# Designing a minibinder against a UspA domain-containing protein

Target, a UspA domain-containing protein: MRSAAESPCMPRVLVPIDGSPQAETAINHALTEFDDATITVLNVIDPIEAGYTSQAAVPGYSEEWFEQSKAAAEELFADAQEAADEYDTTLETATEVGRPSRTIVSYAEENDIDKIVMGSHGRSGVTRILLGSVAENVVRRSPIPVTIVR

Starting minibinder: PSEKDRENMIKTGKVAIELLKEEGIDISNLKVLSAELEARKGDFVFYSYTIEMDGKKYNLLAVVDEKDGKMFLILMRKGKVKFITAKESDLKNQ

This is the structural model for those sequences.
């Protein structure tokens, strides 16, 4: 029997999100399994990937780039909150800037997070591999329990 | 990472810290907790530093154009960012 209903007695749950289906599944898992916990959804803006994904040959870091990145995160948070409304739950939200796996772990440590719930892959993950690189590194580095959702 | 990469990372960190000072940031109690070579993409090299100032941790990303030594800095903490672009005159006095 899978222990999906078994959770630590931890009041603070972190759910990293990026708009992927697996992140959406992770949100729903957290909402169904932790009915009296504080759930924080975290979006990590990776300046190395985000600043270089434009068609320009030069990274374009600016206040405008950052404001656009934050606006995209707010859309993800709005979608997550719509899901949370079905459970009469108000999510906490956070946007951070940095490399995803290290930022997730640092956030958890600095904000007394008891458990991380995250998808196995991000937006462009390939399912032939058990875990995407962010999930693998979070599992490897996290000092607290991590639940991976597929 | 080569010994040259480590030397460049140290040099870049010193220039970055001086640029923070020039931006008016109080660096008097600054400690470098870690440094990493994150990536090389095209002509750019990306160094990250975890630093502590007055008990607060920050992430500092230095992006160096290897063709001309131009540097971009992103200082990050708790979802806030500050962007710093080094000017040519600032670099030649370092």
């Amino acid at each position: 029997m899978r222990s999906a209903a078994e959770s630590p007695c931890m009041p603070r749950v972190l759910v990293p999100i990026d708009g992927s289906p697996q992140a959406e599944t992770a949100i729903n898992h957290a909402l169904t399994e932790f009915d009296d916990a504080t759930i924080t959804v975290l979006n990590v803006i990776d300046p190395i990937e985000a600043g270089y994904t434009s068609q320009a040959a030069v990274p374009g870091y600016s206040e405008e780039w950052f404001e656009q990145s934050k606006a995209a995160a707010e859309e993800l948070f709005a979608d997550a909150q719509e899901a949370a409304d079905e459970y009469d739950t108000t999510l906490e939200t956070a946007t951070e800037v940095g490399r995803p796996s290290r930022t997730i772990v640092s956030y958890a440590e600095e904000n007394d997070i008891d458990k991380i719930v995250m998808g196995s892959h991000g937006r462009s993950g390939v399912t032939r591999i058990l875990l995407g690189s962010v999930a693998e590194n979070v599992v490897r580095r996290s000092p607290i329990p991590v639940t991976i959702v597929r | 990472p080569s010994e040259k990469d480590r030397e460049n990372m140290i040099k870049t960190g010193k220039v970055a810290i001086e640029l923070l000072k020039e931006e008016g940031i109080d660096i008097s109690n600054l400690k470098v907790l870690s440094a990493e070579l994150e990536a090389r993409k095209g002509d750019f090299v990306f160094y990250s530093y975890t630093i502590e100032m007055d008990g607060k941790k920050y992430n500092l990303l230095a992006v160096v154009d290897e063709k001309d030594g131009k540097m971009f800095l992103i200082l990050m903490r708790k979802g806030k960012v500050k962007f710093i672009t080094a000017k040519e005159s600032d670099l030649k006095n370092q």

All structures and binding outcomes here were predicted by computer, and none was measured.

## Step 1: E38I and K41R

The swaps E38I and K41R were predicted to weaken binding. On the binder's first strand, Glu38 had formed salt bridges with the target's Arg99 and Arg102, which isoleucine could not do. Arg41 kept the lysine's salt bridge to target Glu49, so the missing acid was the likelier cost. The starting sequence remained the working design.

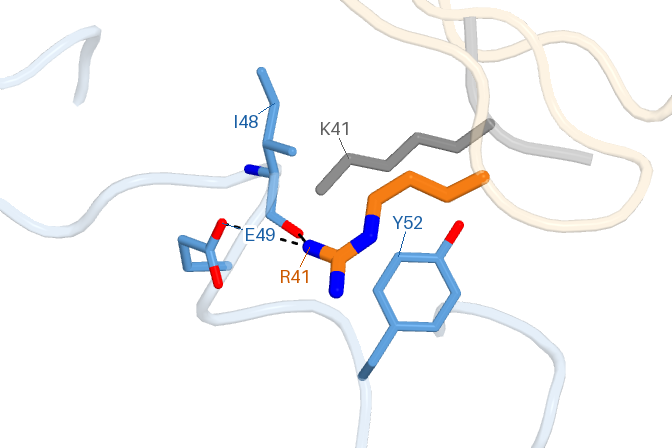
K41R beside target Ile48, Glu49 and Tyr52, with the old side chain gray, the new one orange and target residues blue. The close-ups each come from a single predicted structure, whose polar contacts are dashed; the text follows the consensus of the predictions, so the two can differ.

## Step 2: F46I and K78I

With F46I and K78I, predicted binding was much weaker, and the pair was dropped. Phe46, on the binder's second strand, had rested against target Ile48, while loop residue Lys78 only grazed the target. Losing the flat ring may have mattered, but the variant could not be placed reliably enough to tell.

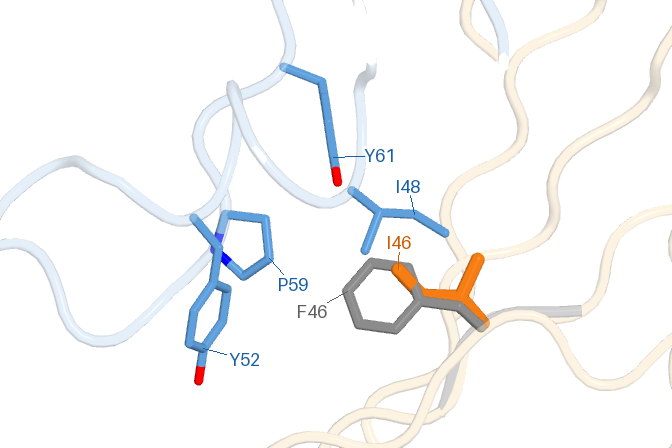
F46I, overlaid on the earlier design's pose, with target Ile48, Tyr52, Pro59 and Tyr61.

## Step 3: F44Y and G79N

F44Y and G79N together were predicted to improve binding. Tyr44, on the second strand, kept phenylalanine's contacts with target Val58 and Pro59 and also reached Tyr52. Asn79 gave up glycine's hydrogen bond to target Glu96, but the neighboring binder Lys78 gained a backbone-to-backbone bond with target Val97. Either change could have helped, and both entered the working design.

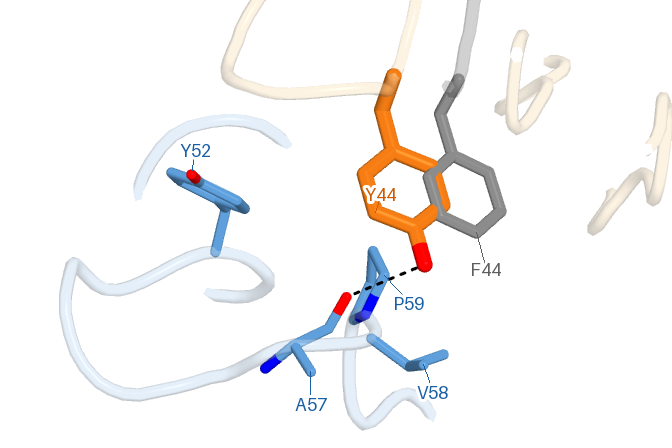
F44Y with target Tyr52, Ala57, Val58 and Pro59.

## Step 4: M76F and F83L

The pair M76F and F83L was predicted to be tolerated, without a gain, and was not kept. On the fourth strand, Phe76 added target Gly98 to methionine's contacts with Pro47 and Val97. On the fifth, the smaller Leu83 still met target Tyr61, Ser62 and Glu63 but lost Trp65. These hydrophobic changes may have offset each other.

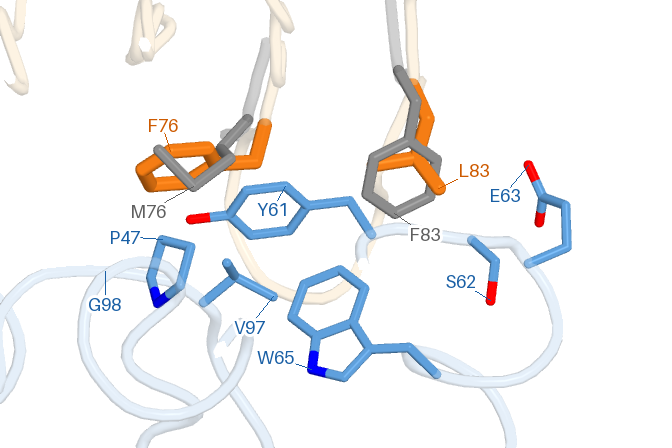
F83L and M76F with target Pro47, Tyr61, Ser62, Glu63, Trp65, Val97 and Gly98.

## Step 5: S34E, T50E and S89N

Predicted binding was about the same after S34E, T50E and S89N, so the working design stood. None of these binder positions had touched the target consistently, and Asn89 still did not. Both new glutamates paired with target Arg102, but binder Glu38 lost its bridge to it. The arginine seemed to have traded partners for little benefit.

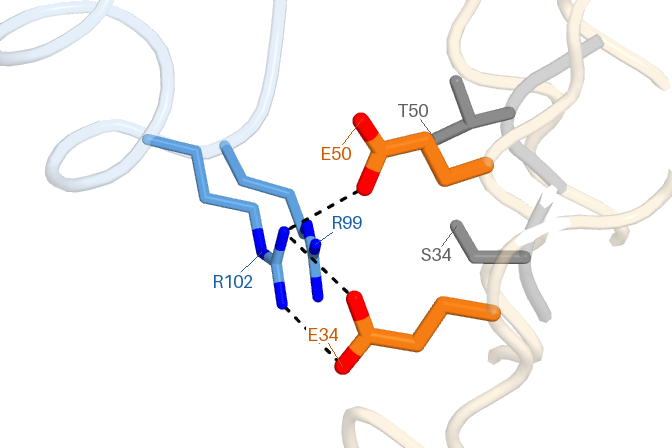
T50E and S34E with target Arg99 and Arg102.

## Step 6: Y44V and F46L

Y44V with F46L was predicted to destabilize the complex severely and was discarded. The binder's two rings had covered target Ile48, Tyr52, Val58 and Pro59. Smaller side chains might have left that surface poorly covered, though no dependable bound structure emerged to show it.

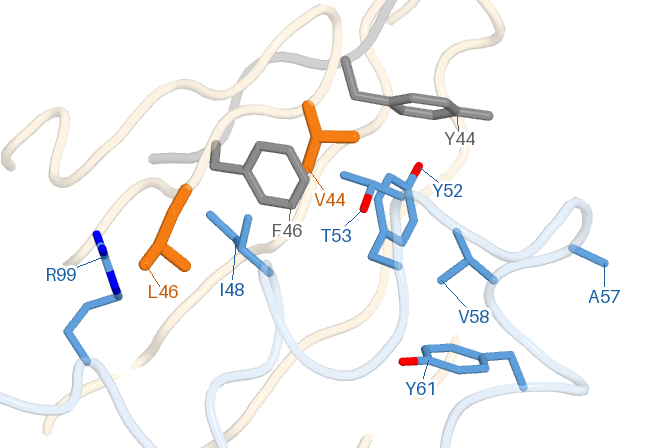
Y44V and F46L with target Ile48, Tyr52, Thr53, Ala57, Val58, Tyr61 and Arg99.

## Step 7: E36A, F46Y and L61W

Combining E36A, F46Y and L61W was predicted to be very damaging. Binder position 36 stayed peripheral, and Tyr46 still met target Ile48. Trp61, on the third strand, extended leucine's reach from target Pro47 and Ile48 to Gly98 and Arg99. However, binder Met76 lost target Pro47 and binder Lys78 lost its backbone bond, suggesting that the added bulk disturbed nearby contacts. The swaps were dropped.

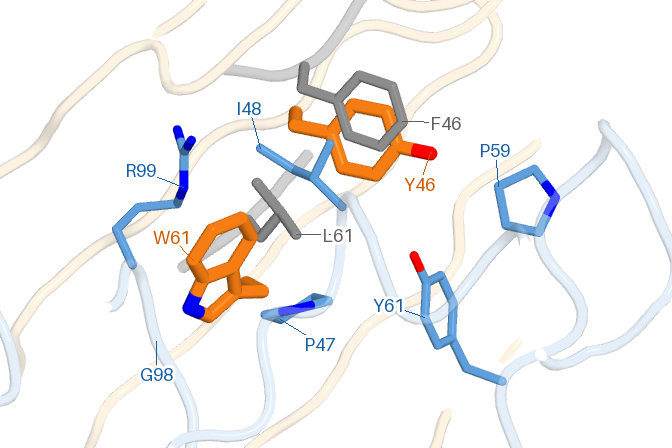
L61W and F46Y with target Pro47, Ile48, Pro59, Tyr61, Gly98 and Arg99.

## Step 8: Y44W and K78M

Y44W and K78M were predicted to impair binding greatly and were set aside. Despite its larger ring, Trp44 held only target Pro59, losing Tyr52 and Val58. Uncharged Met78 lost both lysine's salt bridge to target Glu110 and the backbone bond to Val97. Either site could have been responsible.

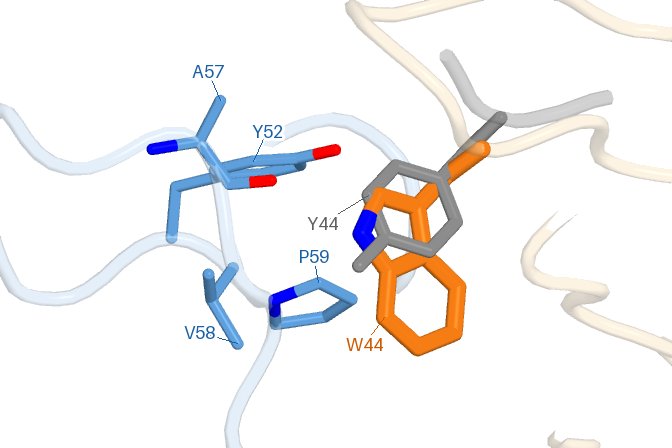
Y44W with target Tyr52, Ala57, Val58 and Pro59.

## Step 9: Y44G and K78R

After Y44G and K78R, predicted binding was far weaker, and neither was retained. Glycine, lacking a side chain, only brushed target Tyr52 and Val58. Arg78 preserved the backbone bond to target Val97 but not the bridge to Glu110, so keeping the positive charge did not preserve that pairing.

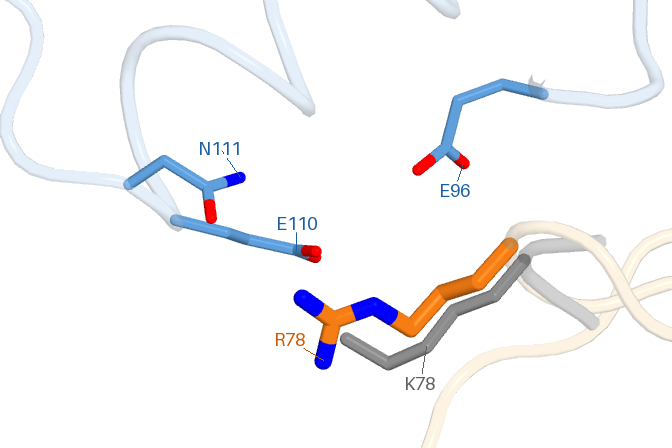
K78R with target Glu96, Glu110 and Asn111.

## Step 10: T50E, N59D and F72Q

The swaps T50E, N59D and F72Q were predicted to strengthen binding and joined the working design. All three binder positions had lacked lasting target contact. Asp59, on the third strand, lay against target Gly98 and Arg99, hydrogen-bonded to the Arg99 backbone and paired with Arg102. Glu50 rested on target Arg102 and bridged to Arg141, while Gln72 bonded to the backbone of target Tyr61. Binder Ser48 also gained a hydrogen bond to Arg102.

Acids suit this arginine-rich surface, and the gains apparently outweighed the lost bridges from binder Glu38 to target Arg102 and binder Lys41 to target Glu49. Since T50E had brought no gain with other partners in step 5, the new company probably mattered.

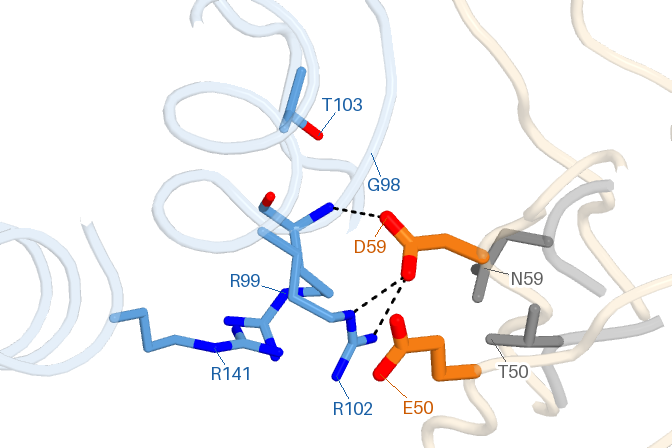
N59D and T50E with target Gly98, Arg99, Arg102, Thr103 and Arg141.

## Step 11: F46L and E50K

F46L and E50K were predicted to weaken binding sharply and were rejected. Leu46 still touched target Ile48, but binder Lys41 lost its hydrogen bonds to target Ile48 and Tyr52. Lys50 forfeited the bridge to target Arg141 and hardly met Arg102, consistent with a positive charge being unwelcome among arginines.

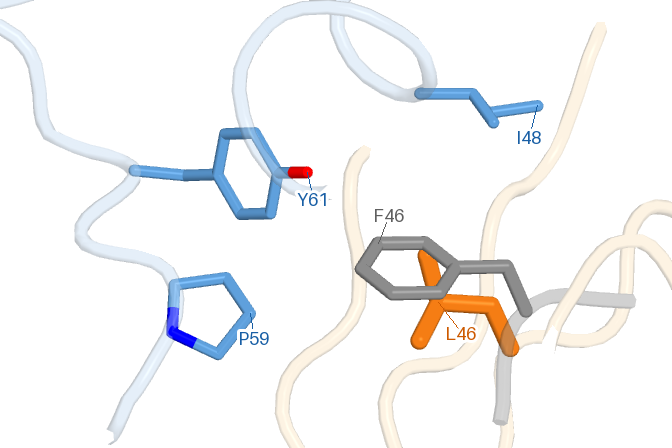
F46L with target Ile48, Pro59 and Tyr61.

## Step 12: N79L and V81I

The pair N79L and V81I was predicted to be highly damaging and was not adopted. Leu79 made firmer contact with target Thr95, and Ile81, on the fifth strand, added target Val97 to valine's contact with Phe66. Elsewhere, binder Phe46 lost target Ile48 and binder Lys41 changed partners. Extra bulk at this edge may have unsettled the rest of the sheet's fit.

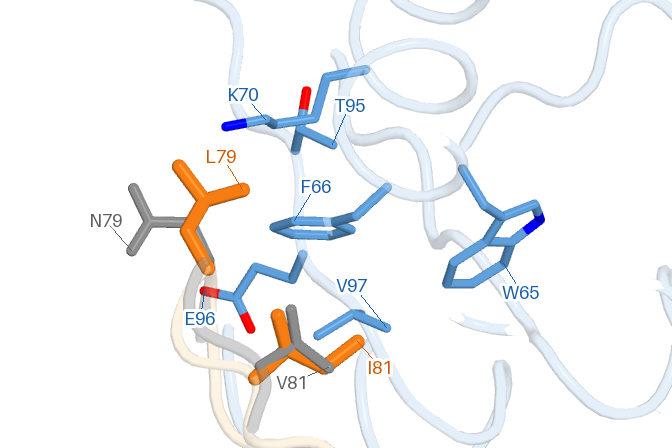
N79L and V81I with target Trp65, Phe66, Lys70, Thr95, Glu96 and Val97.

## Step 13: L61M and V81L

Predicted binding was weaker with L61M and V81L, leaving the working design unchanged. Met61 additionally reached target Tyr61, and Leu81 reached target Val97. Yet binder Ser48 lost its bond to target Arg102, and binder Lys41 again switched partners. As in step 12, more local packing came with disruption elsewhere.

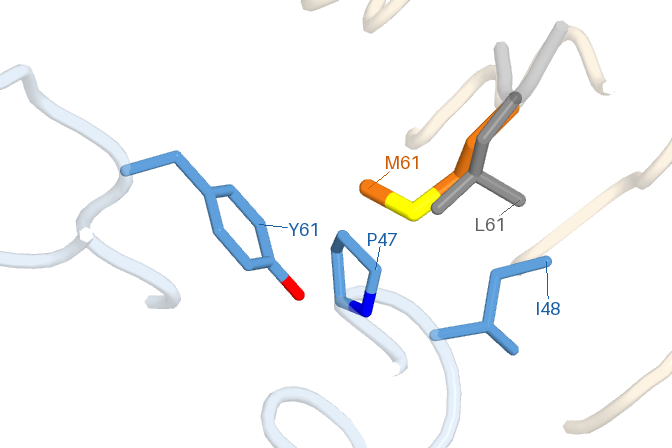
L61M with target Pro47, Ile48 and Tyr61.

## Step 14: S48A and E50R

S48A and E50R were predicted to impair binding and were discarded. Alanine removed the binder hydroxyl that had bonded to target Arg102. Arg50 lost the bridge to target Arg141 and brought a positive charge close to Arg102. Both changes plausibly reduced the binder's match to this basic patch.

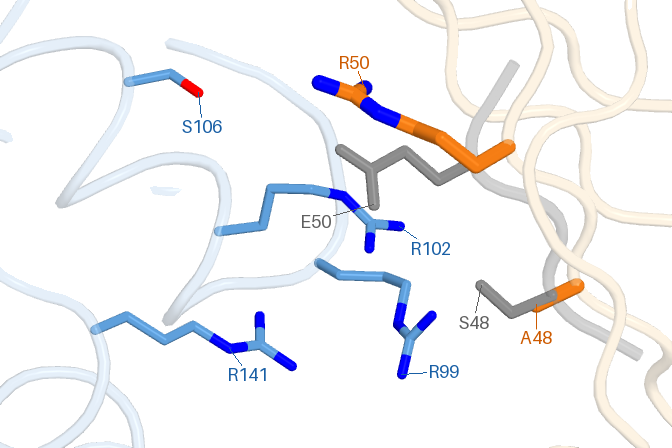
E50R and S48A with target Arg99, Arg102, Ser106 and Arg141.

## Step 15: Y44K and M76F

Y44K with M76F was predicted to destabilize the complex markedly, and both were dropped. Lys44 kept target Val58 but lost Pro59, while Phe76 matched methionine's contacts. The binder shifted on the target, and its Lys41 lost hydrogen bonds. M76F had been tolerated alongside F83L, which cast suspicion on Lys44 without isolating it.

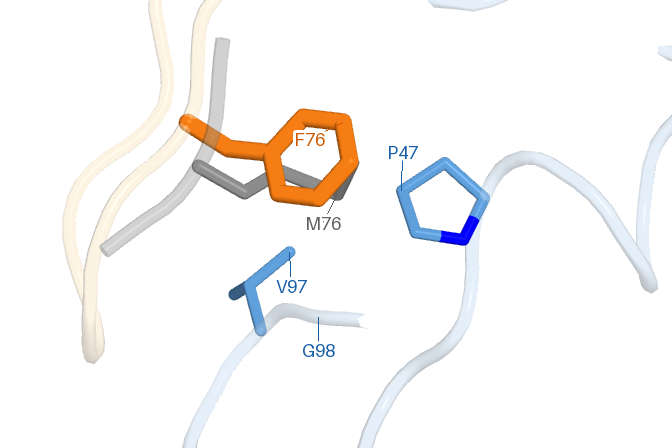
M76F with target Pro47, Val97 and Gly98.

## Step 16: D59Y, V81W and F83N

Predicted binding was much weaker after D59Y, V81W and F83N, so none was kept. Tyr59 lost aspartate's bonds to target Arg99 and Arg102. Trp81 touched only target Phe66, as valine had. Small, polar Asn83 gave up phenylalanine's packing across target Tyr61, Ser62, Glu63 and Trp65. Losses in both regions probably contributed.

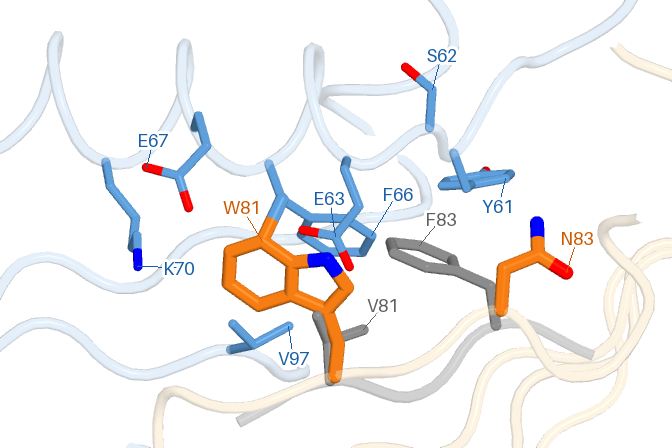
V81W and F83N with target Tyr61, Ser62, Glu63, Phe66, Glu67, Lys70 and Val97.

## Step 17: E38Q and Y44R

E38Q and Y44R were predicted to be tolerated, with no advantage, and the working design stood. Gln38 still lay against target Ile48 and Arg99 but lost the salt bridge, and Arg44 only skimmed target Val58. The contacts did not explain why these losses cost so little. Here, at least, neither the acid nor the ring appeared essential.

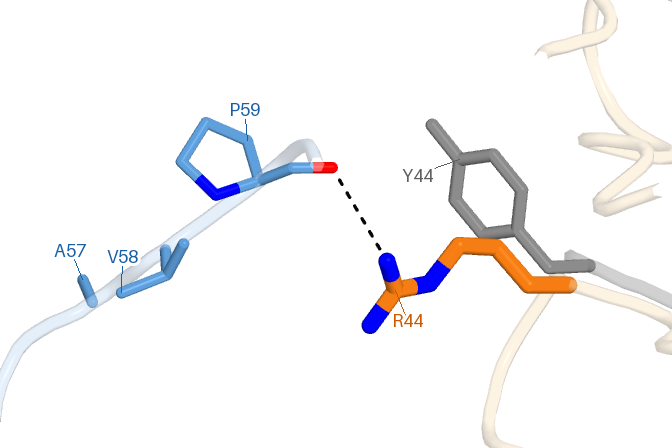
Y44R with target Ala57, Val58 and Pro59.

## Step 18: D65N and I74L

D65N and I74L were predicted to be advantageous and were kept. Binder position 65 made no lasting target contact before or after. Leu74, on the fourth strand, retained target Pro47 and Tyr61 and added Trp65, while binder Arg77 gained a salt bridge to target Glu110. Leucine's different branching may have fitted the aromatic patch better, although removing the charge at 65 could also have helped.

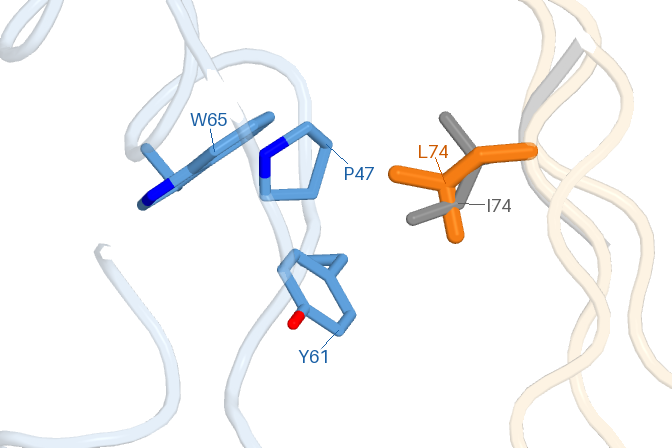
I74L with target Pro47, Tyr61 and Trp65.

## The final design

Step 18 gave the best design, with far stronger predicted binding than the start and a confidently modelled interface. It carried F44Y, T50E, N59D, D65N, F72Q, I74L and G79N.

Final sequence: PSEKDRENMIKTGKVAIELLKEEGIDISNLKVLSAELEARKGDYVFYSYEIEMDGKKYDLLAVVNEKDGKMQLLLMRKNKVKFITAKESDLKNQ

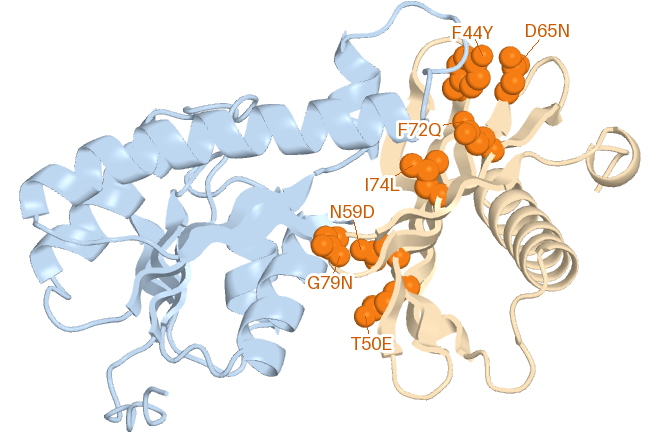
The final complex, with the target pale blue, the binder pale orange and side chains that differ from the start as orange spheres.

## What this target wants

Because swaps always came in groups, these preferences are inferences. The predictions favored a hydrophobic sheet face, with binder Phe46 and Leu61 on target Ile48, and binder Leu74 and Met76 around target Pro47. They also favored small Val81 against target Phe66, and Phe83 along target Tyr61 to Trp65, where leucine was tolerated too. Tyrosine served best at binder position 44, by target Val58, although arginine was tolerated once.

Around target Arg99 and Arg102, the predictions favored acids at binder positions 50 and 59 and a hydroxyl at 48, with glutamate or glutamine at 38. Binder Gln72 supplied a hydrogen bond to the target's Tyr61 backbone, and binder Arg77 and Lys78 matched target Glu110.

The changes to avoid, judging by the predictions, were a positive charge at binder position 50, enlarging Val81, and replacing Phe46, Leu61 or Lys78. Extra local packing was a poor bargain when established contacts elsewhere were lost.